The target is a bacterial CENP-V/GFA domain-containing protein.

Target sequence: MTIDTTGKYWVGTHPLDIKAYLRAYVEGMPISAFRLAQCSCSSVDFRVEADADEGCVRRSCARCSTAHFVCDSEEYSAEAELKPWRCKCRSDQANIGVGFSLHDSGDVRWLYVGLRCRKCGTLGCIADWQVKYAPSGHLQDAV

Starting minibinder sequence: QKITEEELMEHTERRFRKLLEKAGNPTPEQVEAIIERRADHFSRRFPGKEAIAIRRLQYFYKLLQ

Folding the sequences together gives this model.
């Protein structure tokens, strides 16, 4: 499990490389929890739609097509304009991981949605947003 | 590629206009509720800026009248 940082974009060889990428991406707020998205069918490969300005991300399983709004995205989806994600290598499939910055209470302060391209391994953060309400610790189970 | 506060505000105003069009002839209470929700969405990216966003959207609404 290693990240290649020598190019314009960071490249991971494993879905869990998203965690290390997000820790390096984030300034000032430590990521203290991480979850890799996994479909109920066990696949970790997804097509992704996002509206980063609204903080809304929807994953669709590449194996079984089951759709899921990441964390609290569904609450904001009515006004979102979701755009399909596509890697510069033209792949539309990615692993998804969410990094969480937590309050001492365990409530979520901020979350970061990271991707790893399934084809070329390019790492990136597609969306991030503040969680302003509590209780919010359950969002760690809604990736 | 972080969005600036002004860039996000422009997106917020555009979305607000779309919501007003969808609502048709909203009551003053419905308009205020839309403004509050849009300001909440804005503050998810720029903490502490809800009041500024509300004032911007109220002013923007007056210009649309």
């Amino acid at each position: 499990m290693t990240i290649d940082t020598t190019g314009k974009y960071w490249v991971g060889t494993h879905p869990l490389d998203i965690k290390a990428y997000l820790r390096a991406y984030v300034e000032g707020m430590p990521i203290s929890a991480f979850r890799l998205a996994q479909c109920s069918c066990s696949s970790v490969d997804f097509r992704v739609e996002a509206d980063a300005d609204e903080g809304c991300v929807r994953r669709s399983c590449a194996r079984c097509s089951t759709a899921h709004f990441v964390c609290d995205s569904e609450e904001y989806s009515a006004e979102a304009e979701l755009k399909p994600w596509r890697c510069k290598c033209r792949s539309d499939q990615a692993n998804i991981g969410v990094g969480f910055s937590l309050h001492d209470s365990g409530d979520v302060r901020w979350l970061y949605v990271g991707l790893r391209c399934r084809k070329c391994g390019t790492l990136g953060c597609i969306a991030d947003w503040q969680v302003k309400y509590a209780p919010s610790g359950h969002l760690q189970d809604a990736v | 590629q972080k969005i600036t506060e002004e860039e996000l505000m422009e997106h917020t105003e555009r979305r607000f206009r779309k919501l007003l069009e969808k609502a048709g002839n909203p009551t003053p209470e419905q308009v205020e509720a839309i403004i509050e929700r849009r300001a909440d969405h804005f503050s998810r990216r720029f903490p502490g800026k809800e009041a500024i966003a509300i004032r911007r959207l109220q002013y923007f609404y007056k210009l649309l009248q």

All structures and effects described here come from computational prediction and may not match how these proteins really bind.

The first mutant combines S43L and R44Y in the binder's second helix, and predicted affinity falls sharply. In the starting design, S43 hydrogen bonds to target K132. R44 hydrogen bonds to the backbone of target E54 and G55, forms a salt bridge with D72 and lies against G55, Y76 and W129, while its own backbone bonds to that of Q130. Leucine has no hydroxyl and tyrosine no positive charge, which may be why the mutant cannot be placed reliably on the target. The starting design remains the incumbent.

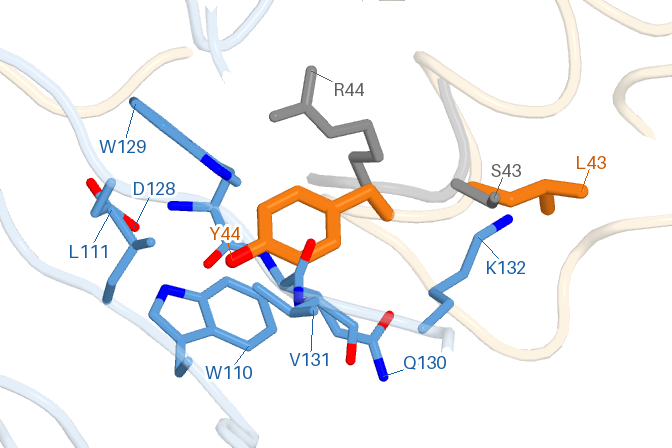
S43L and R44Y overlaid on the earlier pose near target W129, Q130 and K132, with old side chains in gray, new ones in orange and target residues in blue. Only one of the repeated predictions is pictured each time, with dashes for its possible hydrogen bonds; the text follows the consensus of the predictions, so the two can differ.

With K2R in the N-terminal loop and R44M, the binder is expected to be much weaker. K2 only grazes target Y25, and arginine preserves its charge, so R44M is the likelier cause. Methionine is long enough to pack, but lacks the guanidinium group that pairs with target D72 and donates hydrogen bonds. No dependable pose emerges, and the incumbent stays.

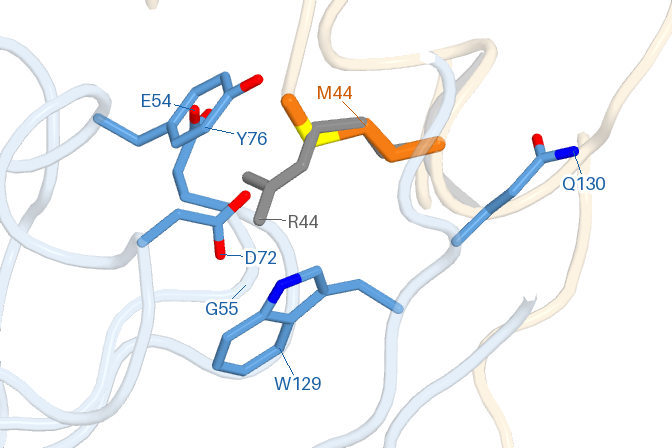
R44M overlaid on the earlier pose among target E54, G55, D72, Y76 and W129.

L8F in the first helix, together with H41F in the second, is predicted to bind worse. In the incumbent, L8 rests against target D53, and H41 both contacts target Y76 and hydrogen bonds to E54. Phenylalanine keeps a ring at position 41 but cannot make that bond, and it adds bulk at position 8. Either could account for the uncertain pose, and neither is kept.

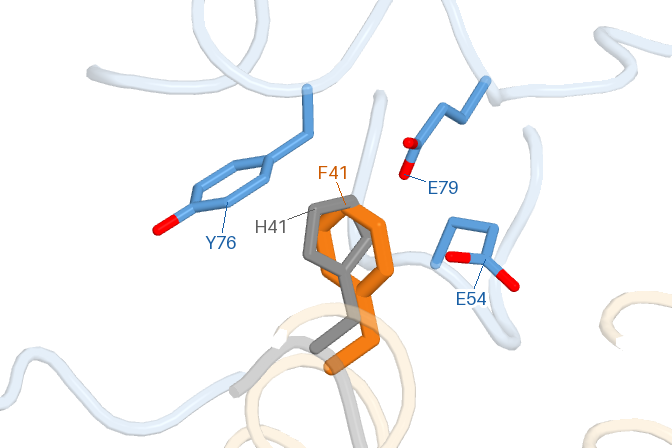
H41F with target E54, Y76 and E79.

Next come H11R in the first helix and E32Q in the second, and predicted affinity rises sharply. Where H11 simply lay against target D53, R11 forms a salt bridge with it, as suits a long, positively charged side chain. Binder H41 also gains packing against target E54. Position 32 has no lasting target contact as either residue, though glutamine removes a negative charge from a binder facing an acidic surface. The salt bridge is the more direct explanation, but the mutations are not tested separately. Both enter the new incumbent.

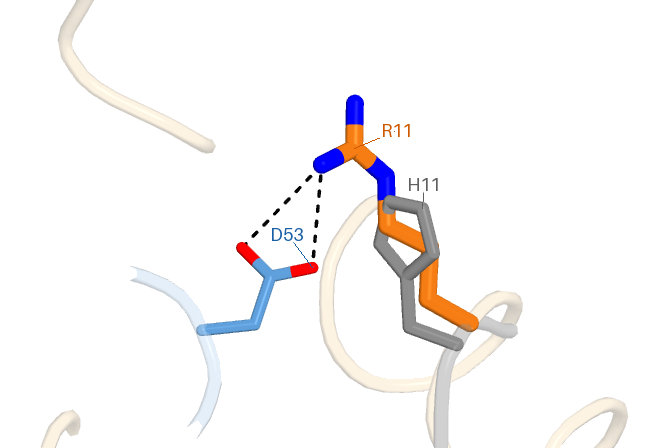
H11R beside target D53.

Predicted binding is far weaker with R38Y in the second helix and Q58H in the third. The incumbent's R38 forms salt bridges with target E54 and E79, while Q58 has no consistent contact. A neutral, rigid tyrosine cannot offer those glutamates a countercharge, a plausible reason why the binding mode becomes unclear. The mutant is discarded.

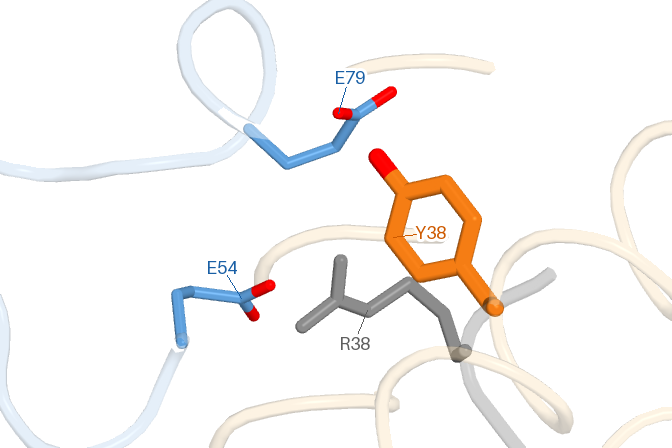
R38Y with target E54 and E79.

The second-helix pair R37L and R44Q is expected to make a much weaker binder. R37 packs against target E79 and pairs with its charge; leucine could supply only the packing. Glutamine at 44 can donate hydrogen bonds, but is shorter than arginine and cannot form the salt bridge to target D72. With both charges gone, the pose is unreliable, and the incumbent stands.

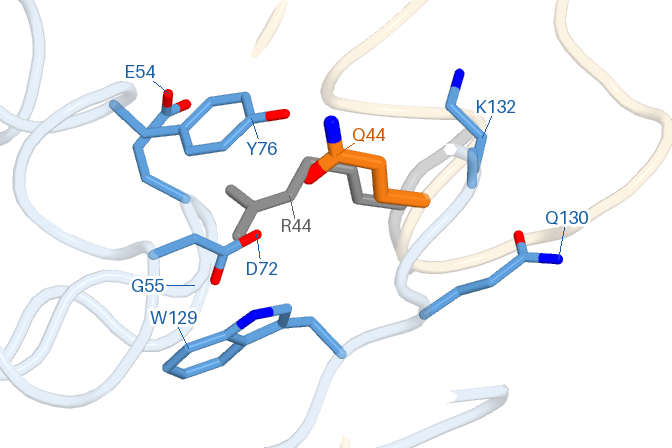
R44Q overlaid on the earlier pose among target E54, G55, D72, Y76 and W129.

When I3V in the N-terminal loop accompanies R44K, predicted affinity drops steeply. I3 merely brushes target D53, and valine is a small step from it. Lysine retains the charge at 44, yet the complex has no well-defined pose. Its compact amine may be unable to replace the flat guanidinium, which can reach target D72 and the backbone of E54 and G55 at once. Neither mutation is carried forward.

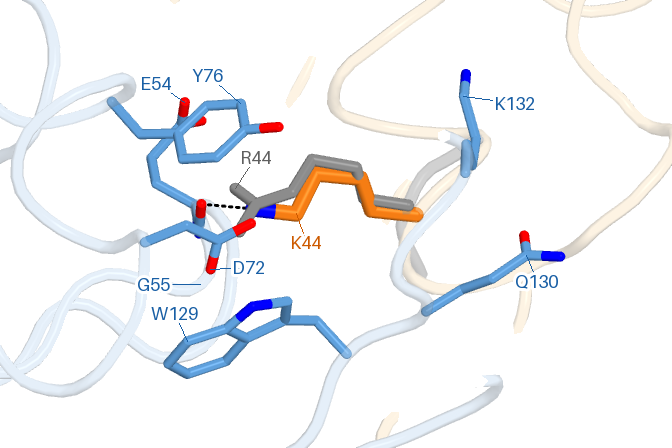
R44K among target E54, G55, D72, Y76 and W129.

A mutant carrying K18M in the first helix and R44D is predicted to bind far worse. Methionine gives up the salt bridge between binder K18 and target E81. Aspartate puts a short, negative side chain where arginine paired with target D72, so repulsion probably replaces attraction. The mutant finds no convincing pose and is set aside.

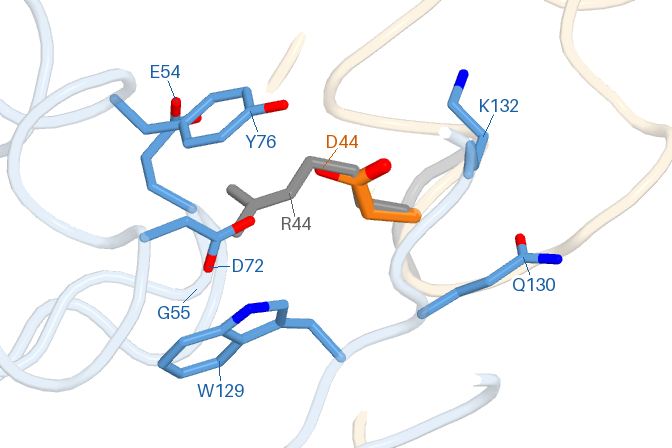
R44D overlaid on the earlier pose among target E54, G55, D72, Y76 and W129.

I3V returns alongside E50R in the third helix, and predicted binding is much weaker. The light contacts of I3 with target D53 and of E50 with target K132 both disappear, as does a backbone hydrogen bond between binder D40 and K132. Arginine may be unwelcome near that lysine, although the loss of E50 itself could be what matters. The incumbent is unchanged. A pose survives here despite I3V, which points to R44K as the reason the earlier I3V mutant lacked one.

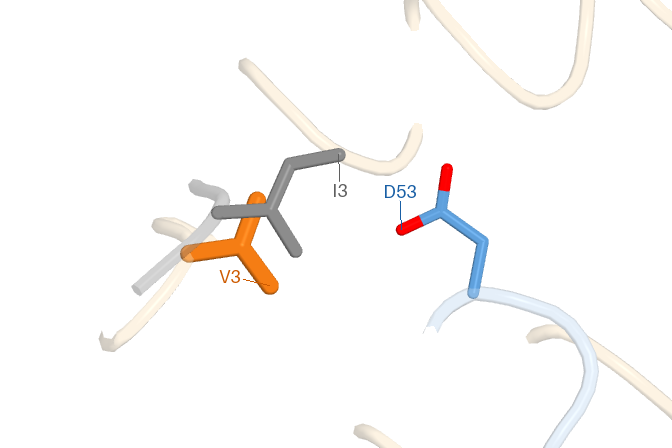
I3V beside target D53.

Combining R38H with H41F lowers predicted affinity greatly. Both second-helix residues engage target E54 in the incumbent, R38 by a salt bridge and H41 by a hydrogen bond and packing. Histidine at 38 is short and mostly neutral, and phenylalanine at 41 is nonpolar, so E54 presumably loses both of these polar partners. The placement on the target is doubtful, and the pair is rejected.

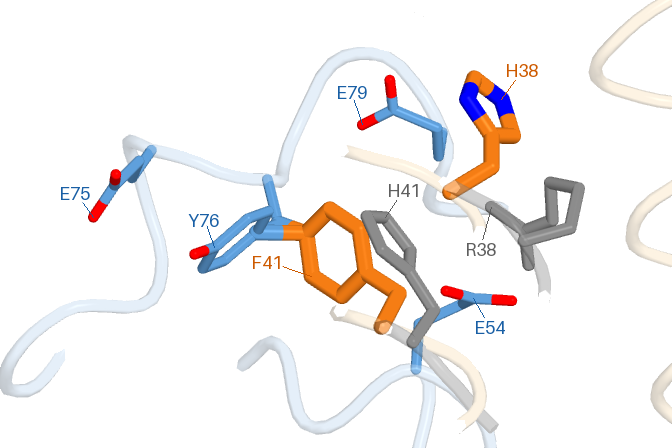
R38H and H41F with target E54, Y76 and E79.

R37V with E50A is expected to be a far weaker binder. The short valine only just reaches target E79, where arginine provided packing and a salt bridge. Alanine loses the faint contact of E50 with target K132. The binder still has a pose, but trimming these charged side chains appears to loosen it at both sites. The incumbent holds.

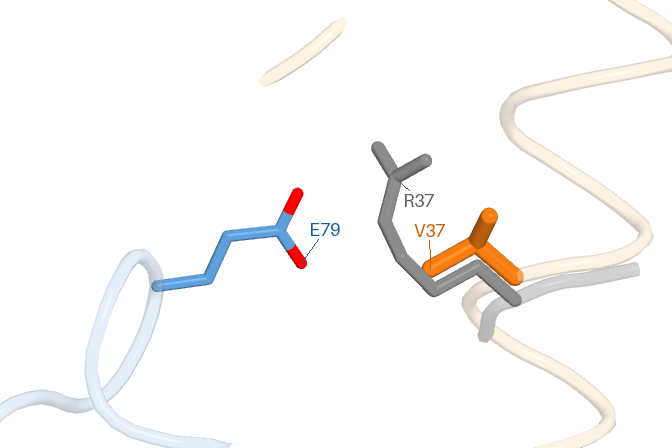
R37V beside target E79.

For R38M and D40E, both in the second helix, predicted binding is much weaker. Methionine cannot reproduce the salt bridges from R38 to target E54 and E79. D40 holds target K132 through a salt bridge and a backbone hydrogen bond; glutamate keeps the charge but extends it farther. As with the other R38 replacements, no trustworthy pose results, which suggests that the lost arginine matters most. Both mutations are dropped.

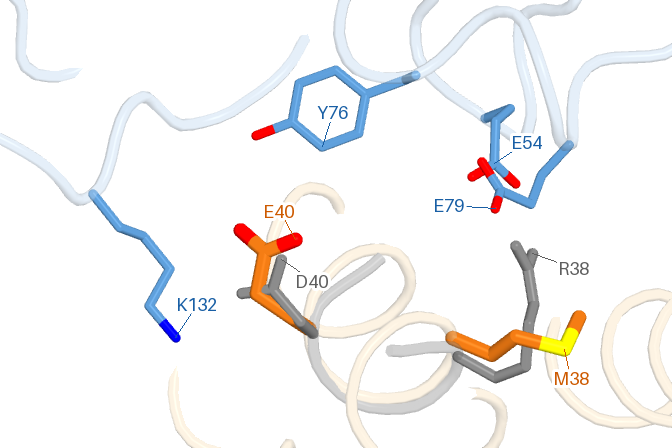
R38M and D40E with target E54, Y76, E79 and K132.

L19A in the first helix is paired with R44K, and predicted affinity falls a long way. Alanine is probably too small to keep the packing of L19 against target E79. Lysine at 44 again leaves the pose unresolved, now with a different accompanying mutation, strengthening the inference that charge alone is not enough there. The incumbent is retained.

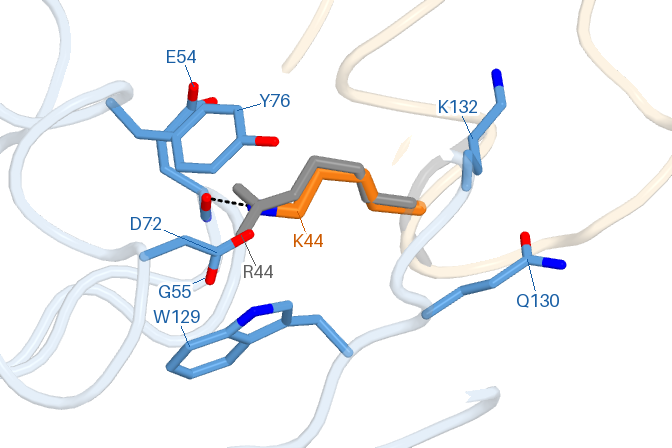
R44K with target E54, G55, D72, Y76 and W129.

The mutant with L19F and E50Q is predicted to bind much worse. F19 lies against target E79 as leucine did, and binder H41 now contacts E79 too, but R44 loses its salt bridge to target D72. Q50 no longer reaches target K132. The larger ring may shift the binder, or the missing charge at 50 may matter, since every mutant lacking E50 has fared badly. Neither mutation is adopted.

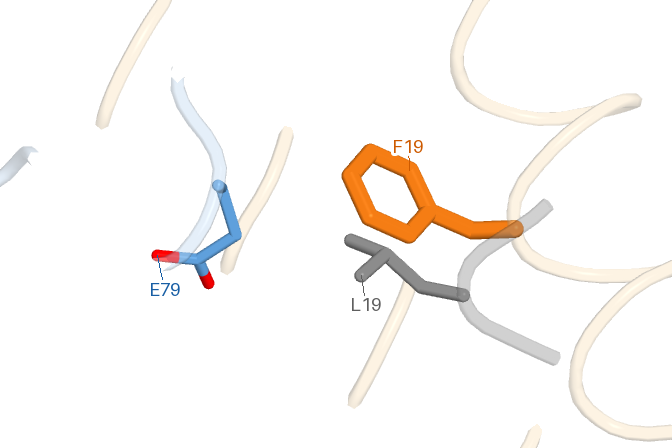
L19F beside target E79.

With Q1N at the N-terminus and T12N in the first helix, predicted affinity rises. Q1 skims target C125, whereas the shorter N1 skims target Y25. Position 12 makes no stable target contact before or after, so the contacts do not explain the gain. This mutant becomes the incumbent, adding both asparagines to R11 and Q32.

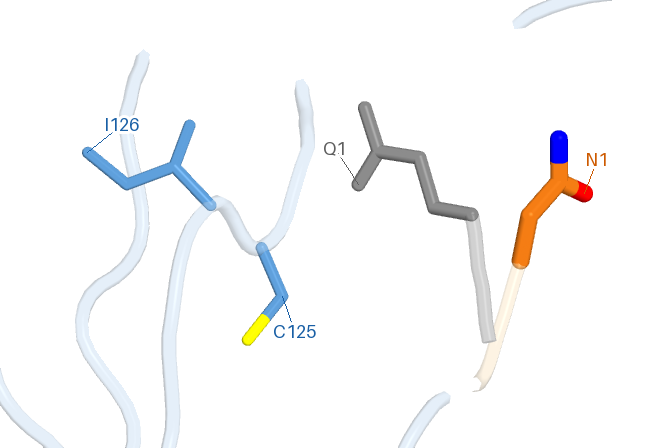
Q1N near target C125 and I126.

I34L in the second helix and R56E in the third give what is expected to be a much weaker binder. Neither original residue touches the target consistently; L34 gains only a marginal contact with target E79, and E56 gains none. The contacts leave the result unexplained, though reversing a charge could disturb the binder's fold or reduce its attraction to the acidic site. The incumbent stays in place.

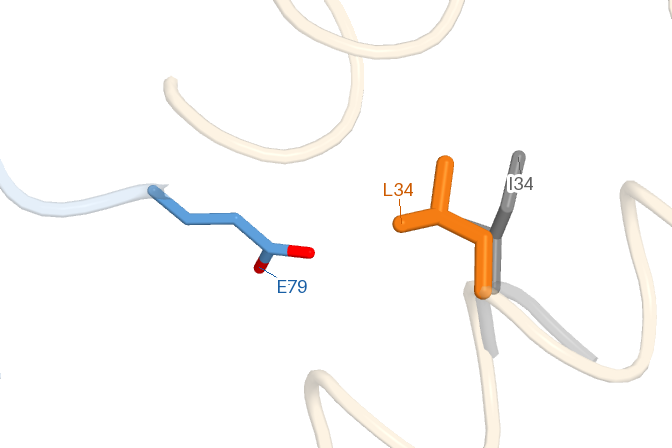
I34L beside target E79.

Predicted affinity falls heavily with I3K and the first-helix mutation R15N. K3 turns a glancing contact with target D53 into packing and a salt bridge, and binder R11 adds a salt bridge to target D51 and packing against D53. However, R15 had salt bridges to target D51 and E54, packing against E54 and a hydrogen bond to the backbone of E79, whereas N15 only hydrogen bonds to E54. The backbone bond between binder D40 and target K132 is also lost. The new contacts apparently cannot make up for these losses, and the mutant is not kept.

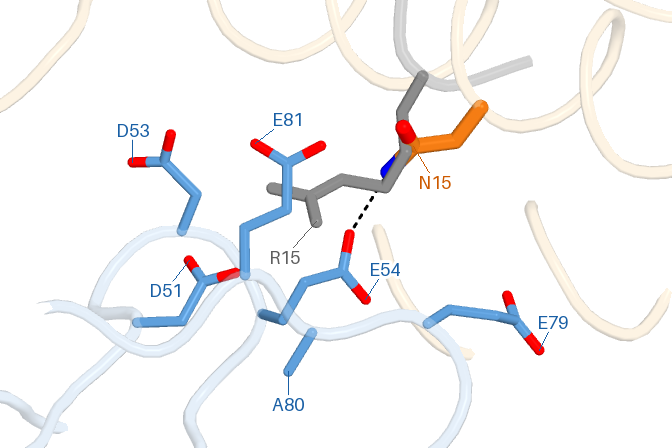
R15N among target D51, D53, E54, E79 and E81.

I3F together with R11N is predicted to bind far worse. F3 packs more fully against target D53 than isoleucine did, but N11 offers D53 a neutral hydrogen bond in place of a salt bridge. Binder R15 picks up a salt bridge to D53, evidently without rescuing the design. This fits a preference for arginine at 11, although the phenylalanine may share the blame. The incumbent prevails.

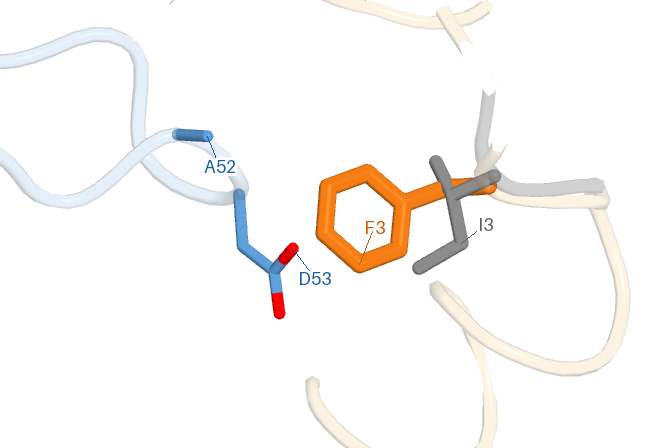
I3F beside target A52 and D53.

The best design overall carries Q1N, H11R, T12N and E32Q. It has a confidently modelled interface and is predicted to bind much better than the starting design.

Final sequence: NKITEEELMERNERRFRKLLEKAGNPTPEQVQAIIERRADHFSRRFPGKEAIAIRRLQYFYKLLQ

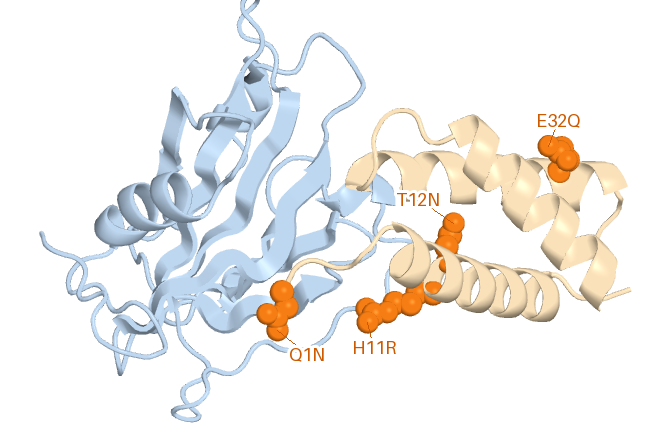
The final complex, with the target in pale blue, the binder in pale orange and side chains that differ from the start as orange spheres.

The predictions favor a binder that presents long, positive side chains to the target's acidic loops and neighboring strands. From the first helix, R11 meets target D53, R15 meets D51 and E54, and K18 meets E81. From the second, R37 meets target E79, R38 meets E54 and E79, and R45 bonds to the backbone of A52 and D128. R44 appears especially important, combining a salt bridge to target D72, backbone hydrogen bonds and packing against Y76 and W129. Every mutant replacing R38 or R44 loses a reliable pose, even with lysine at 44, although none changes these positions alone.

Around the arginines, the predictions favor keeping a hydrogen-bonding ring at binder position 41 for target E54 and Y76, leucines at 8 and 19 against target D53 and E79, and P47 against target W110 and Q130. Target K132 calls for the opposite chemistry, supplied by the binder's acidic D40 and E50 and the hydroxyl of S43. The changes to avoid are shortening or neutralizing the interface arginines, removing the partners of K132, and trading an established salt bridge for extra contact at the N-terminus.